# Nanobody design against a bacterial monooxygenase

A lone phenylalanine was the only aromatic residue in the site on this bacterial monooxygenase. It lay on a strand, in a hydrophobic patch bordered by loops and two helices, one of which presented an arginine and a lysine. A model that predicts structures produced all the poses and binding outcomes here, and none was measured.

Target sequence: MTEGPTLLIFDFPARPPGGPEQVAALRALAKDIAAEPGLLWKIWTESAEEKRAGGVYLFRSRAAAEAYHARHAARLAKAGITEIEATYRDVNETLSRVTRAPLG

Starting nanobody (VHH): AVQLQASGGGFVQPGGSLRLSCAASGFTSSLTAIGWFRQAPGKEREFVSAINLNFGMTYYADSVKGRFTISRDNSKNTVYLQMNSLRAEDTATYYCAALSDLDGSIFDPNDMNYWGQGTQVTVSS

Folding the sequences together gives this model.
Amino acid sequence: MTEGPTLLIFDFPARPPGGPEQVAALRALAKDIAAEPGLLWKIWTESAEEKRAGGVYLFRSRAAAEAYHARHAARLAKAGITEIEATYRDVNETLSRVTRAPLG
Amino acid sequence: AVQLQASGGGFVQPGGSLRLSCAASGFTSSLTAIGWFRQAPGKEREFVSAINLNFGMTYYADSVKGRFTISRDNSKNTVYLQMNSLRAEDTATYYCAALSDLDGSIFDPNDMNYWGQGTQVTVSS
């Protein structure tokens, strides 16, 4: 339960990047996130049409996900982003491995 | 390093408009936000508006909301502040500022990493 792999899903208002310059501007943030304790991977998500940005994260544990959630939400709030939708899901490891999910 | 060059200030009557420009040069790919602060004589520097460069969202102080619009021209590394319906209380020196710290607040002048020279805006009859 709280000790197994945990999926965290963030979604918040943004005007996502449309080109290489905005990807380059986010590179420093991506490097910082890549060093987050307990993070296995992040898929960066975006919708220009809906004006949303976010991510799907796999963490080794619920505790690691919760620590990141608090830290990153505080960072986003300082950047002006306070309307964050965050969803936690446990991972069904058996079924996910059948469909080749990268669970580590 | 980053250099910021603000321009576009001037004299205008109440109800008039001005457009400020902030041209950024140097290592601008490190910037996470660019915005505008202002300081009237005898007052502390206060937040006016900012754009979050990572996620493209814009923010405004309550006192200017609906009257000021911040925008960006990526091809020129330039941020603009369109100031409409100007009032006497908007009279101040306006400063462009930029943030490169991932953990800095876009609203706090003490967190800004770079400052441009001020440009004077005077609203008077």

Residues are numbered sequentially along each chain, without an antibody scheme, and all mutations are in the binder. At the start, CDR2 placed Phe55 against target Phe12 and its hydrophobic neighbours, while CDR3 lay against target Leu29, Asp32 and the stretch from Arg75 to Gly80. Each round was built on and compared with the best design so far, called the baseline.

## Round 1: L102P, D103Y

With L102P and D103Y in CDR3, predicted binding was far weaker. Binder Leu102 had rested against target Leu29 and Asp32, and binder Asp103 had formed a salt bridge with target Arg75. The variant could not be placed reliably, perhaps because proline constrained the loop while tyrosine removed the charge pair.

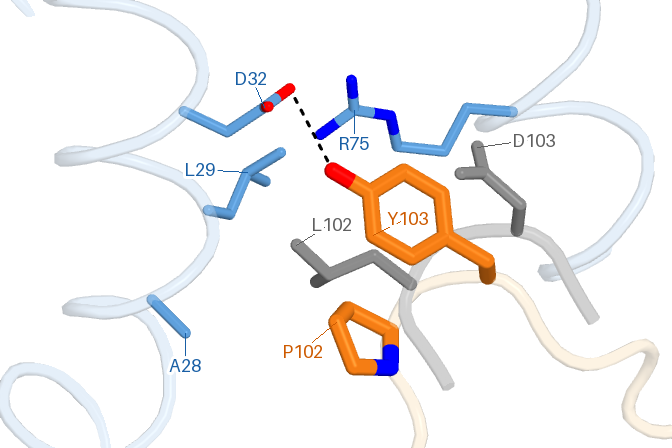
L102P and D103Y near target Leu29, Asp32 and Arg75, with old side chains gray, new ones orange and target residues blue. Dashes in these pictures mark polar contacts in a single prediction; the text counts only contacts that most of the models share.

## Round 2: Y59Q, L102Y, F107Y

Y59Q in CDR2, with L102Y and F107Y in CDR3, improved the modelled interface and became the baseline. Binder Tyr102 kept leucine's contacts, reached target Ala28 and Arg75, and hydrogen-bonded to target Asp32. A ring with a polar tip plausibly suited this mixed surface, although its effect was not isolated. Binder Gln59 preserved a hydrogen bond to the backbone of target Gly80, which binder Tyr107 only grazed.

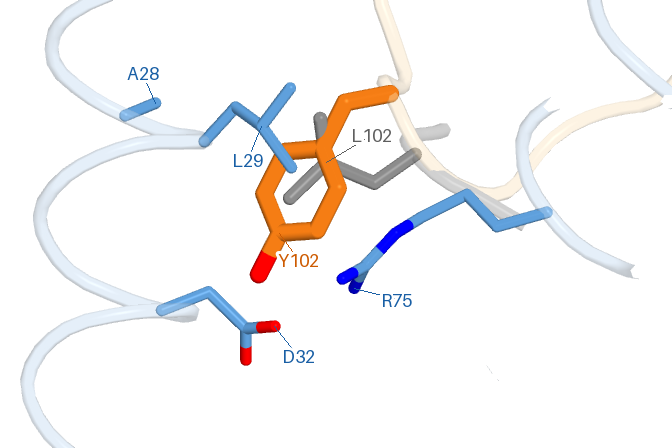
L102Y beside target Ala28, Leu29, Asp32 and Arg75.

## Round 3: N54P, Q59Y, Y102P

The combination of N54P, Q59Y and Y102P was much less likely to bind, by the model, and gave no dependable pose. Binder Asn54 had touched target Leu26, and binder Tyr102 had spanned both helices. Since tyrosine at 59 had been accommodated at the start, the prolines, which restrict the backbone and lack an amide hydrogen, were the likelier cause.

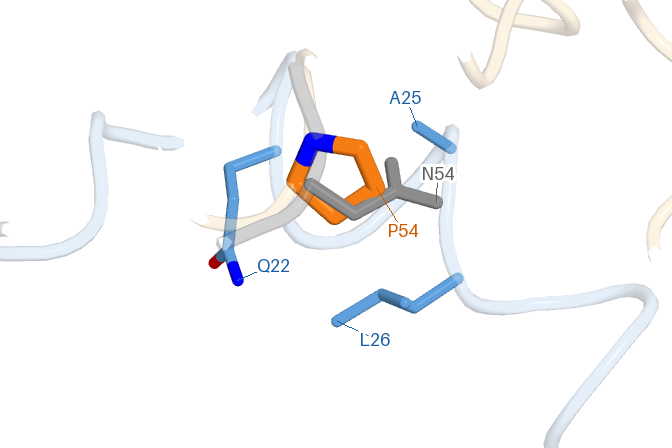
N54P beside target Gln22, Ala25 and Leu26.

## Round 4: Y102W, I106T

The modelled interface deteriorated sharply with Y102W and I106T. Binder Ile106 had leaned on target Ala79 and shared a backbone hydrogen bond with target Lys78. Threonine offers less hydrophobic surface, and tryptophan lacks the tyrosine hydroxyl, but the pose was too uncertain to show which mattered.

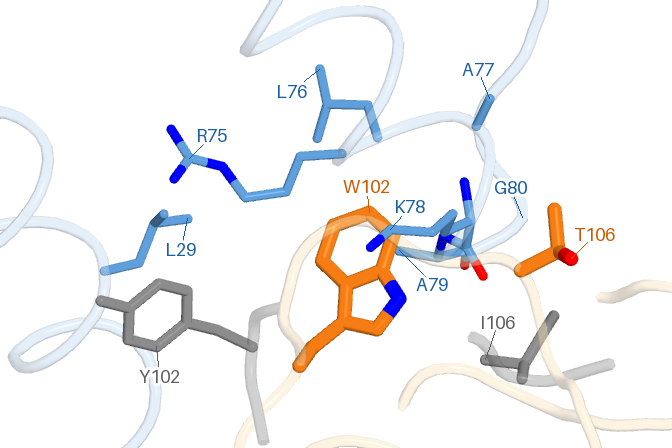
Y102W and I106T laid onto the earlier design's pose, near target Leu29, Arg75, Lys78 and Ala79.

## Round 5: Y102P, D103Y, Y107F

Together, Y102P, D103Y and Y107F were computed to be highly unfavorable. Binder Pro102 made no lasting contact where tyrosine had joined the two helices. Binder Tyr103 kept a backbone hydrogen bond to target Lys78, and binder Phe107 settled against target Gly80, so the clearest loss was at 102.

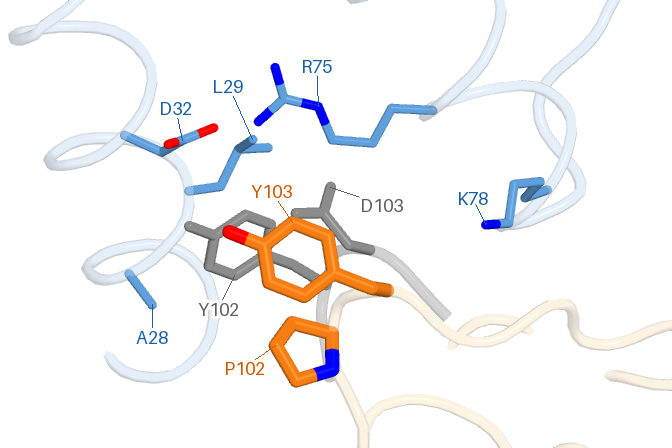
Y102P and D103Y near target Leu29, Asp32, Arg75 and Lys78.

## Round 6: N54Y, D103W

N54Y and D103W made predicted binding much weaker. Binder Tyr54 extended beyond target Leu26 to Pro17 and Gln22. Binder Trp103 lay against target Asp32 and Arg75 but lost the backbone bond to target Lys78. The added surface apparently did not repay the cost of fitting large rings and giving up an acid near basic residues.

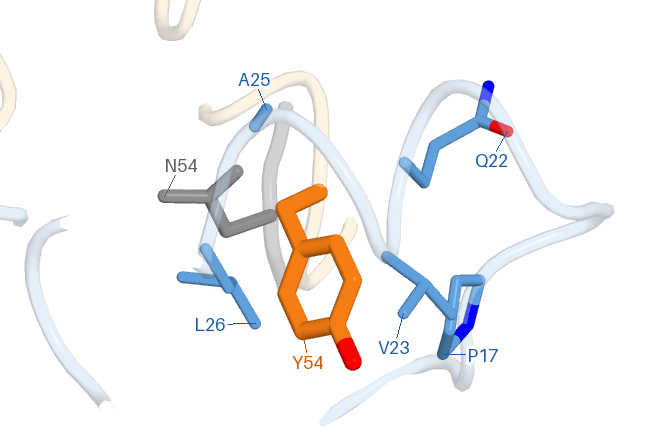
N54Y among target Pro17, Gln22, Ala25 and Leu26.

## Round 7: N54S, F55H, M57F

Changing CDR2 with N54S, F55H and M57F left the nanobody far less likely to bind, by the model, with no trustworthy pose. Binder Phe55 had nestled among target Phe12, Ala14, Leu26, Ala53 and Ile81, with binder Met57 alongside. The smaller, more polar histidine probably suited that patch poorly, though the other mutations may have contributed.

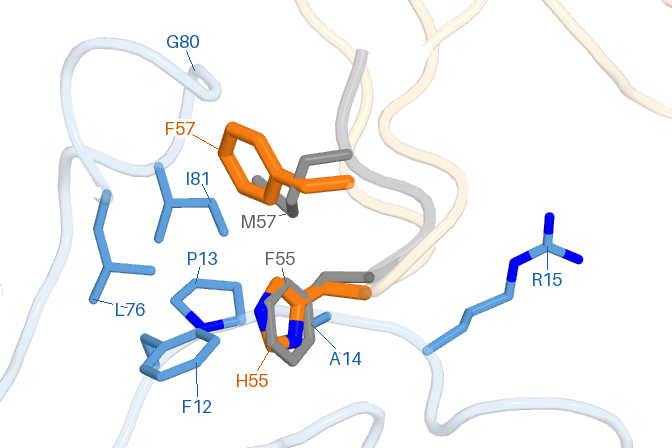
F55H and M57F near target Phe12, Pro13, Ala14 and Ile81.

## Round 8: N54A, T58P

Predicted binding was stronger with N54A and T58P, and both were carried forward. Binder Ala54 stayed against target Leu26 and gained a backbone hydrogen bond to target Gln22, while binder Pro58 brushed target Arg15. Elsewhere, binder Met57 reached that arginine and binder Arg72 formed a salt bridge with target Glu21, although binder Asn52 lost its hydrogen bond to target Ala79. A smaller side chain and a stiffer backbone may together have reseated CDR2.

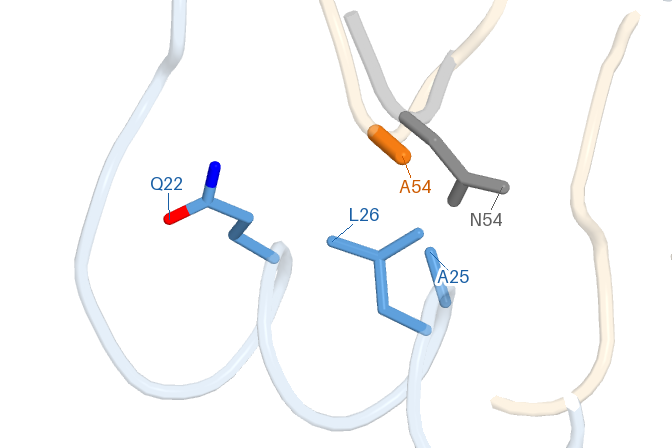
N54A beside target Gln22, Ala25 and Leu26.

## Round 9: L53M, A54L, Y102P

L53M, A54L and Y102P caused a large deterioration in the modelled interface. Binder Leu54 met target Ala25, giving up alanine's contacts with target Gln22 and Leu26, and binder Met53 remained peripheral. Binder Pro102 again had no stable contact, so both loops lost interactions at once.

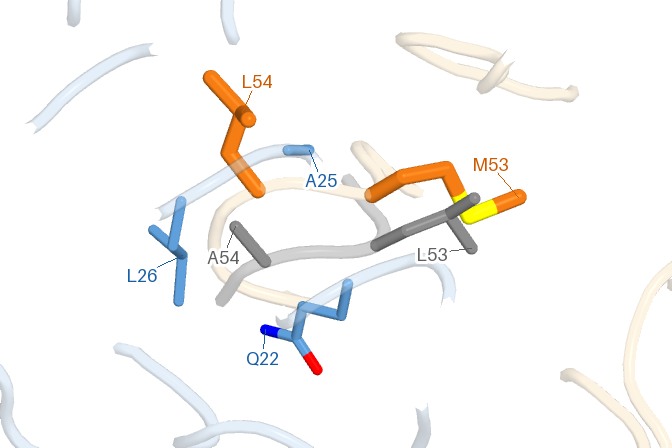
A54L and L53M near target Gln22, Ala25 and Leu26.

## Round 10: G104E, S105G

The CDR3 pair G104E and S105G was computed to be strongly unfavorable. Binder Ser105 had rested on target Lys78, which glycine hardly reached, and binder Glu104 formed no salt bridge with that lysine. Moving the glycine may also have disturbed the turn, since it permits backbone angles that other residues resist.

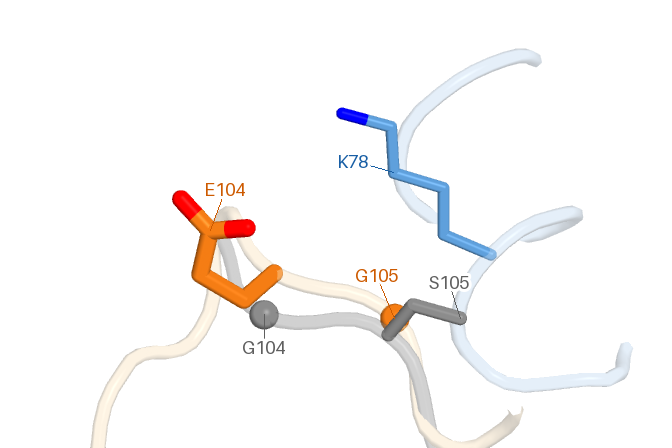
G104E and S105G beside target Lys78.

## Round 11: S29D, D103E

S29D in CDR1 and D103E in CDR3 left predicted binding about the same, and the baseline stayed. The longer binder Glu103 formed salt bridges with target Arg75 and Lys78 but also approached the like charge of target Asp32. Binder Asp29 touched target Ala24, while binder Tyr102 lost target Arg75. These gains and costs may have cancelled.

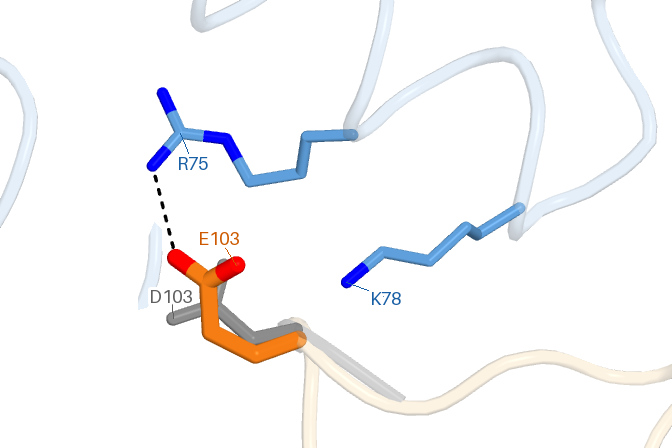
D103E beside target Arg75 and Lys78.

## Round 12: A54H, Q59H

With A54H and Q59H, the modelled interface deteriorated. Binder His59 reproduced glutamine's contacts with target Gly80, whereas binder His54 kept target Leu26 but lost the bond to target Gln22. The pose shifted, and the salt bridge from binder Arg72 to target Glu21 disappeared, consistent with limited room at 54.

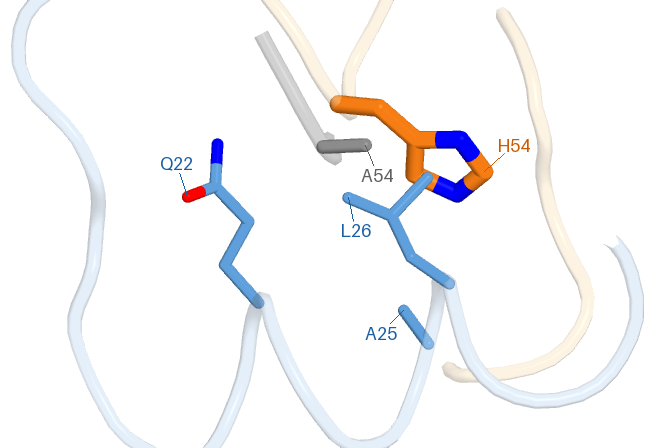
A54H beside target Gln22, Ala25 and Leu26.

## Round 13: T32V, D103E

T32V in CDR1 with D103E was more likely to bind, by the model, and became the baseline. Binder Val32 only skimmed target Ala79, and binder Glu103 simply kept the backbone bond to target Lys78. Binder Asn52 regained its bond to target Ala79 and, with binder Met57, closed onto target Ile81, while binder Tyr102 let go of target Ala28 and Asp32. Because D103E had brought no gain alongside S29D, valine may have helped indirectly, but neither mutation was tested alone.

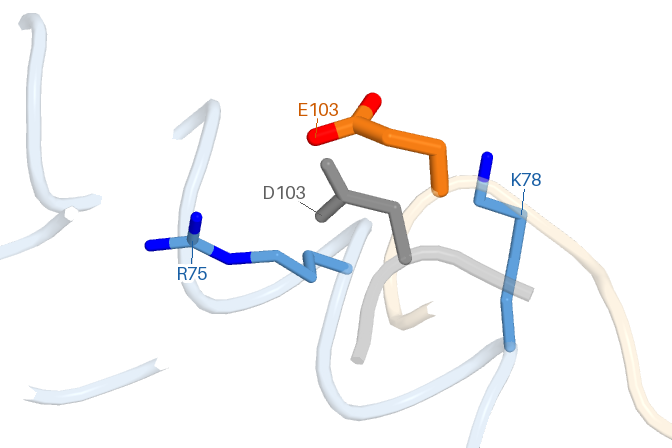
D103E with target Arg75 and Lys78.

## Round 14: F55Y, Q59Y

F55Y and Q59Y weakened predicted binding. Binder Tyr55 retained phenylalanine's contacts but brought a hydroxyl into a hydrophobic patch, where shedding water could be costly. Binder Tyr59 still touched target Gly80 but lacked glutamine's hydrogen bond, and binder Asn52 and Met57 withdrew from target Ile81.

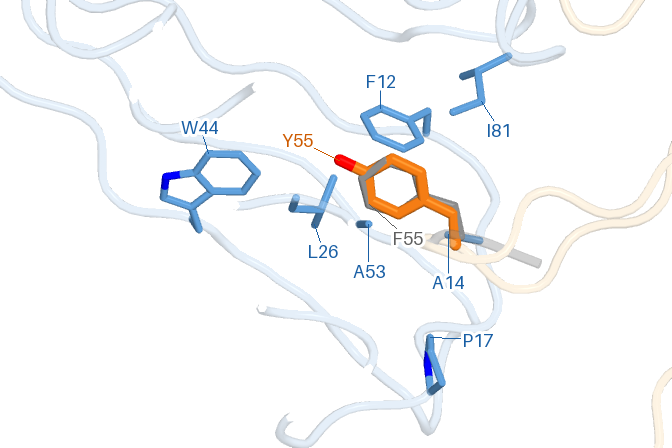
F55Y among target Phe12, Ala14, Leu26, Ala53 and Ile81.

## Round 15: A54L, P58T, Y102P

A54L, P58T and Y102P were computed to be very unfavorable. Binder Leu54 lay against target Ala25 and Leu26 without the bond to target Gln22, and binder Thr58 made no persistent contact. Binder Pro102 merely grazed target Arg75, where tyrosine had covered it along with target Leu29 and Ala79. The losses resembled those of round 9.

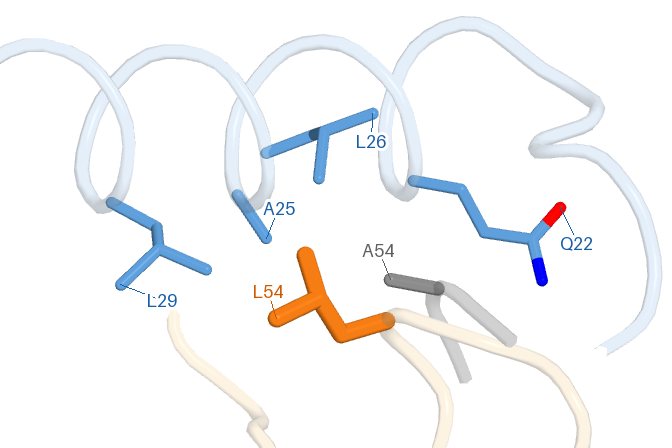
A54L near target Gln22, Ala25, Leu26 and Leu29.

## Round 16: L53G, Y102R

After L53G and Y102R, predicted binding was far weaker. Binder Arg102 lost tyrosine's packing and put a positive charge near target Arg75, suggesting repulsion. Binder Leu53 had scarcely touched the target, but glycine there may have loosened CDR2. New contacts from CDR1 to target Ala24, Ala25 and Ala79 did not compensate.

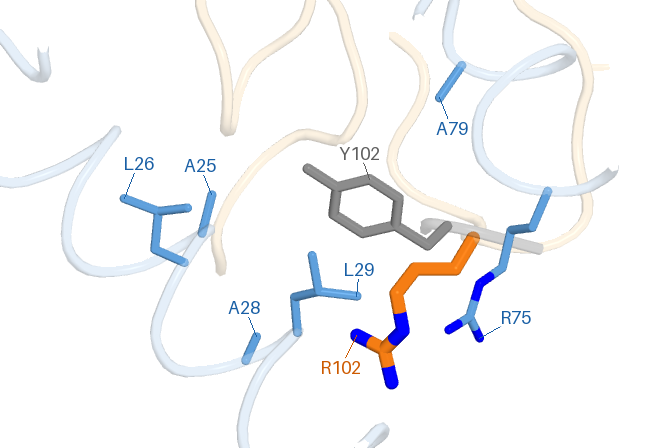
Y102R near target Leu29, Arg75 and Ala79.

## Round 17: G56F, Y107F

The variant carrying G56F and Y107F was less likely to bind, by the model. Both rings found partners, binder Phe56 on target Arg15 and Pro17, and binder Phe107 on target Gly80. However, binder Asn52 lost target Ala79 and Ile81, and binder Glu103 drew near the like charge of target Asp32. Replacing the glycine may have altered how CDR2 sat.

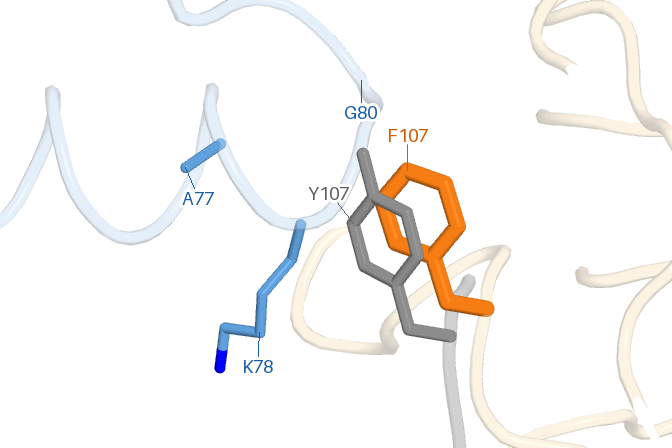
Y107F beside target Ala77, Lys78 and Gly80.

## Round 18: L53M, Y107F

L53M with Y107F left predicted binding essentially unchanged, and neither was kept. Binder Met53 had no regular partner, and binder Phe107 only brushed target Ala77 and Lys78. Both positions seemed tolerant of conservative changes, which pointed to G56F as the likelier liability in round 17.

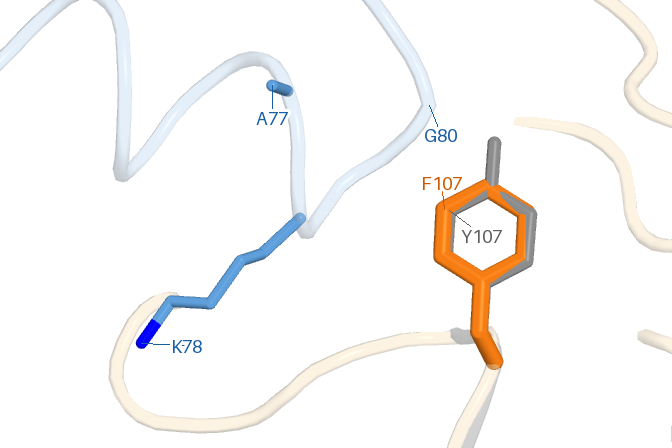
Y107F with target Ala77, Lys78 and Gly80.

## Round 19: A54I, M57W

The modelled interface deteriorated greatly with A54I and M57W. Binder Ile54 lost the bond to target Gln22, and binder Trp57 exchanged target Ile81 for Lys51. The pose moved, separating binder Phe55 from target Leu26 and binder Asn52 from target Ala79 and Ile81. The extra bulk probably displaced the loop.

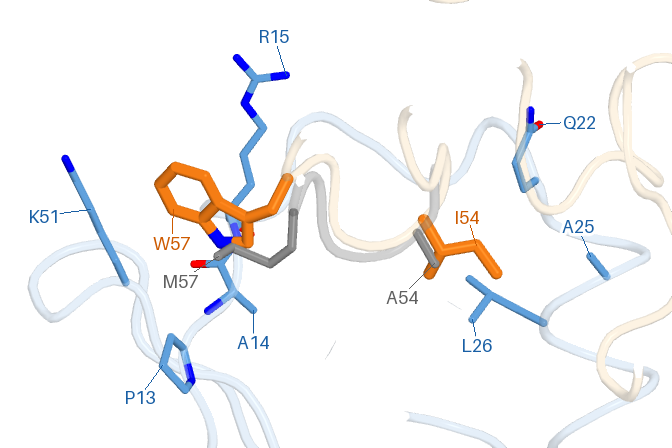
M57W and A54I near target Pro13, Arg15, Gln22, Leu26 and Lys51.

## The final design

The best design came from round 13 and carried T32V, N54A, T58P, Y59Q, L102Y, D103E and F107Y. Its predicted binding was far stronger than that of the starting nanobody, and its interface was modelled with confidence.

Final sequence: AVQLQASGGGFVQPGGSLRLSCAASGFTSSLVAIGWFRQAPGKEREFVSAINLAFGMPQYADSVKGRFTISRDNSKNTVYLQMNSLRAEDTATYYCAALSDYEGSIYDPNDMNYWGQGTQVTVSS

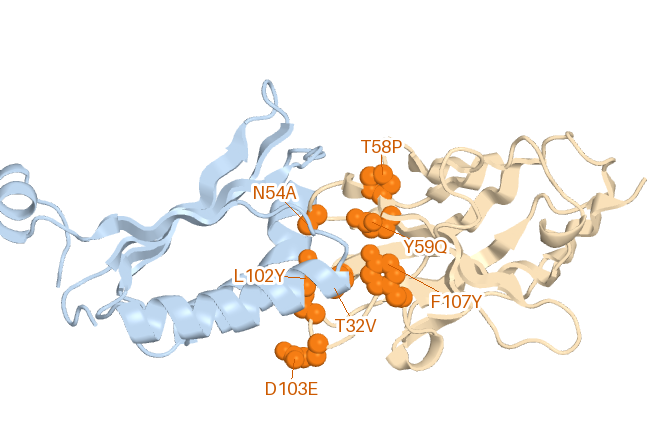
The final complex, with the target pale blue, the binder pale orange and side chains that differ from the start as orange spheres.

## What this target wants from a binder

Mutations always came in groups, so preferences at single positions are inferences. In CDR2, the predictions favored phenylalanine at 55 for the hydrophobic patch around target Phe12, flanked by a small alanine at 54 against target Leu26 and a flexible methionine at 57 along target Pro13 to Arg15. The amides of binder Asn52 and Gln59 supplied hydrogen bonds to the target backbone at Ala79 and Gly80.

In CDR3, they favored tyrosine at 102 across target Leu29, Arg75 and Ala79, an acidic residue at 103, and an intact Gly104, Ser105 and Ile106 segment beside target Lys78. Binder Val32 and Pro58 accompanied gains with little direct contact and may have shaped the loops.

The predictions disfavored variants with bulky residues at 54 or 56, more polar rings at 55, aromatics at 57 or 103, and proline, tryptophan or arginine at 102. They favored close-fitting side chains that preserved the backbone hydrogen bonds over larger ones that added contact at their expense.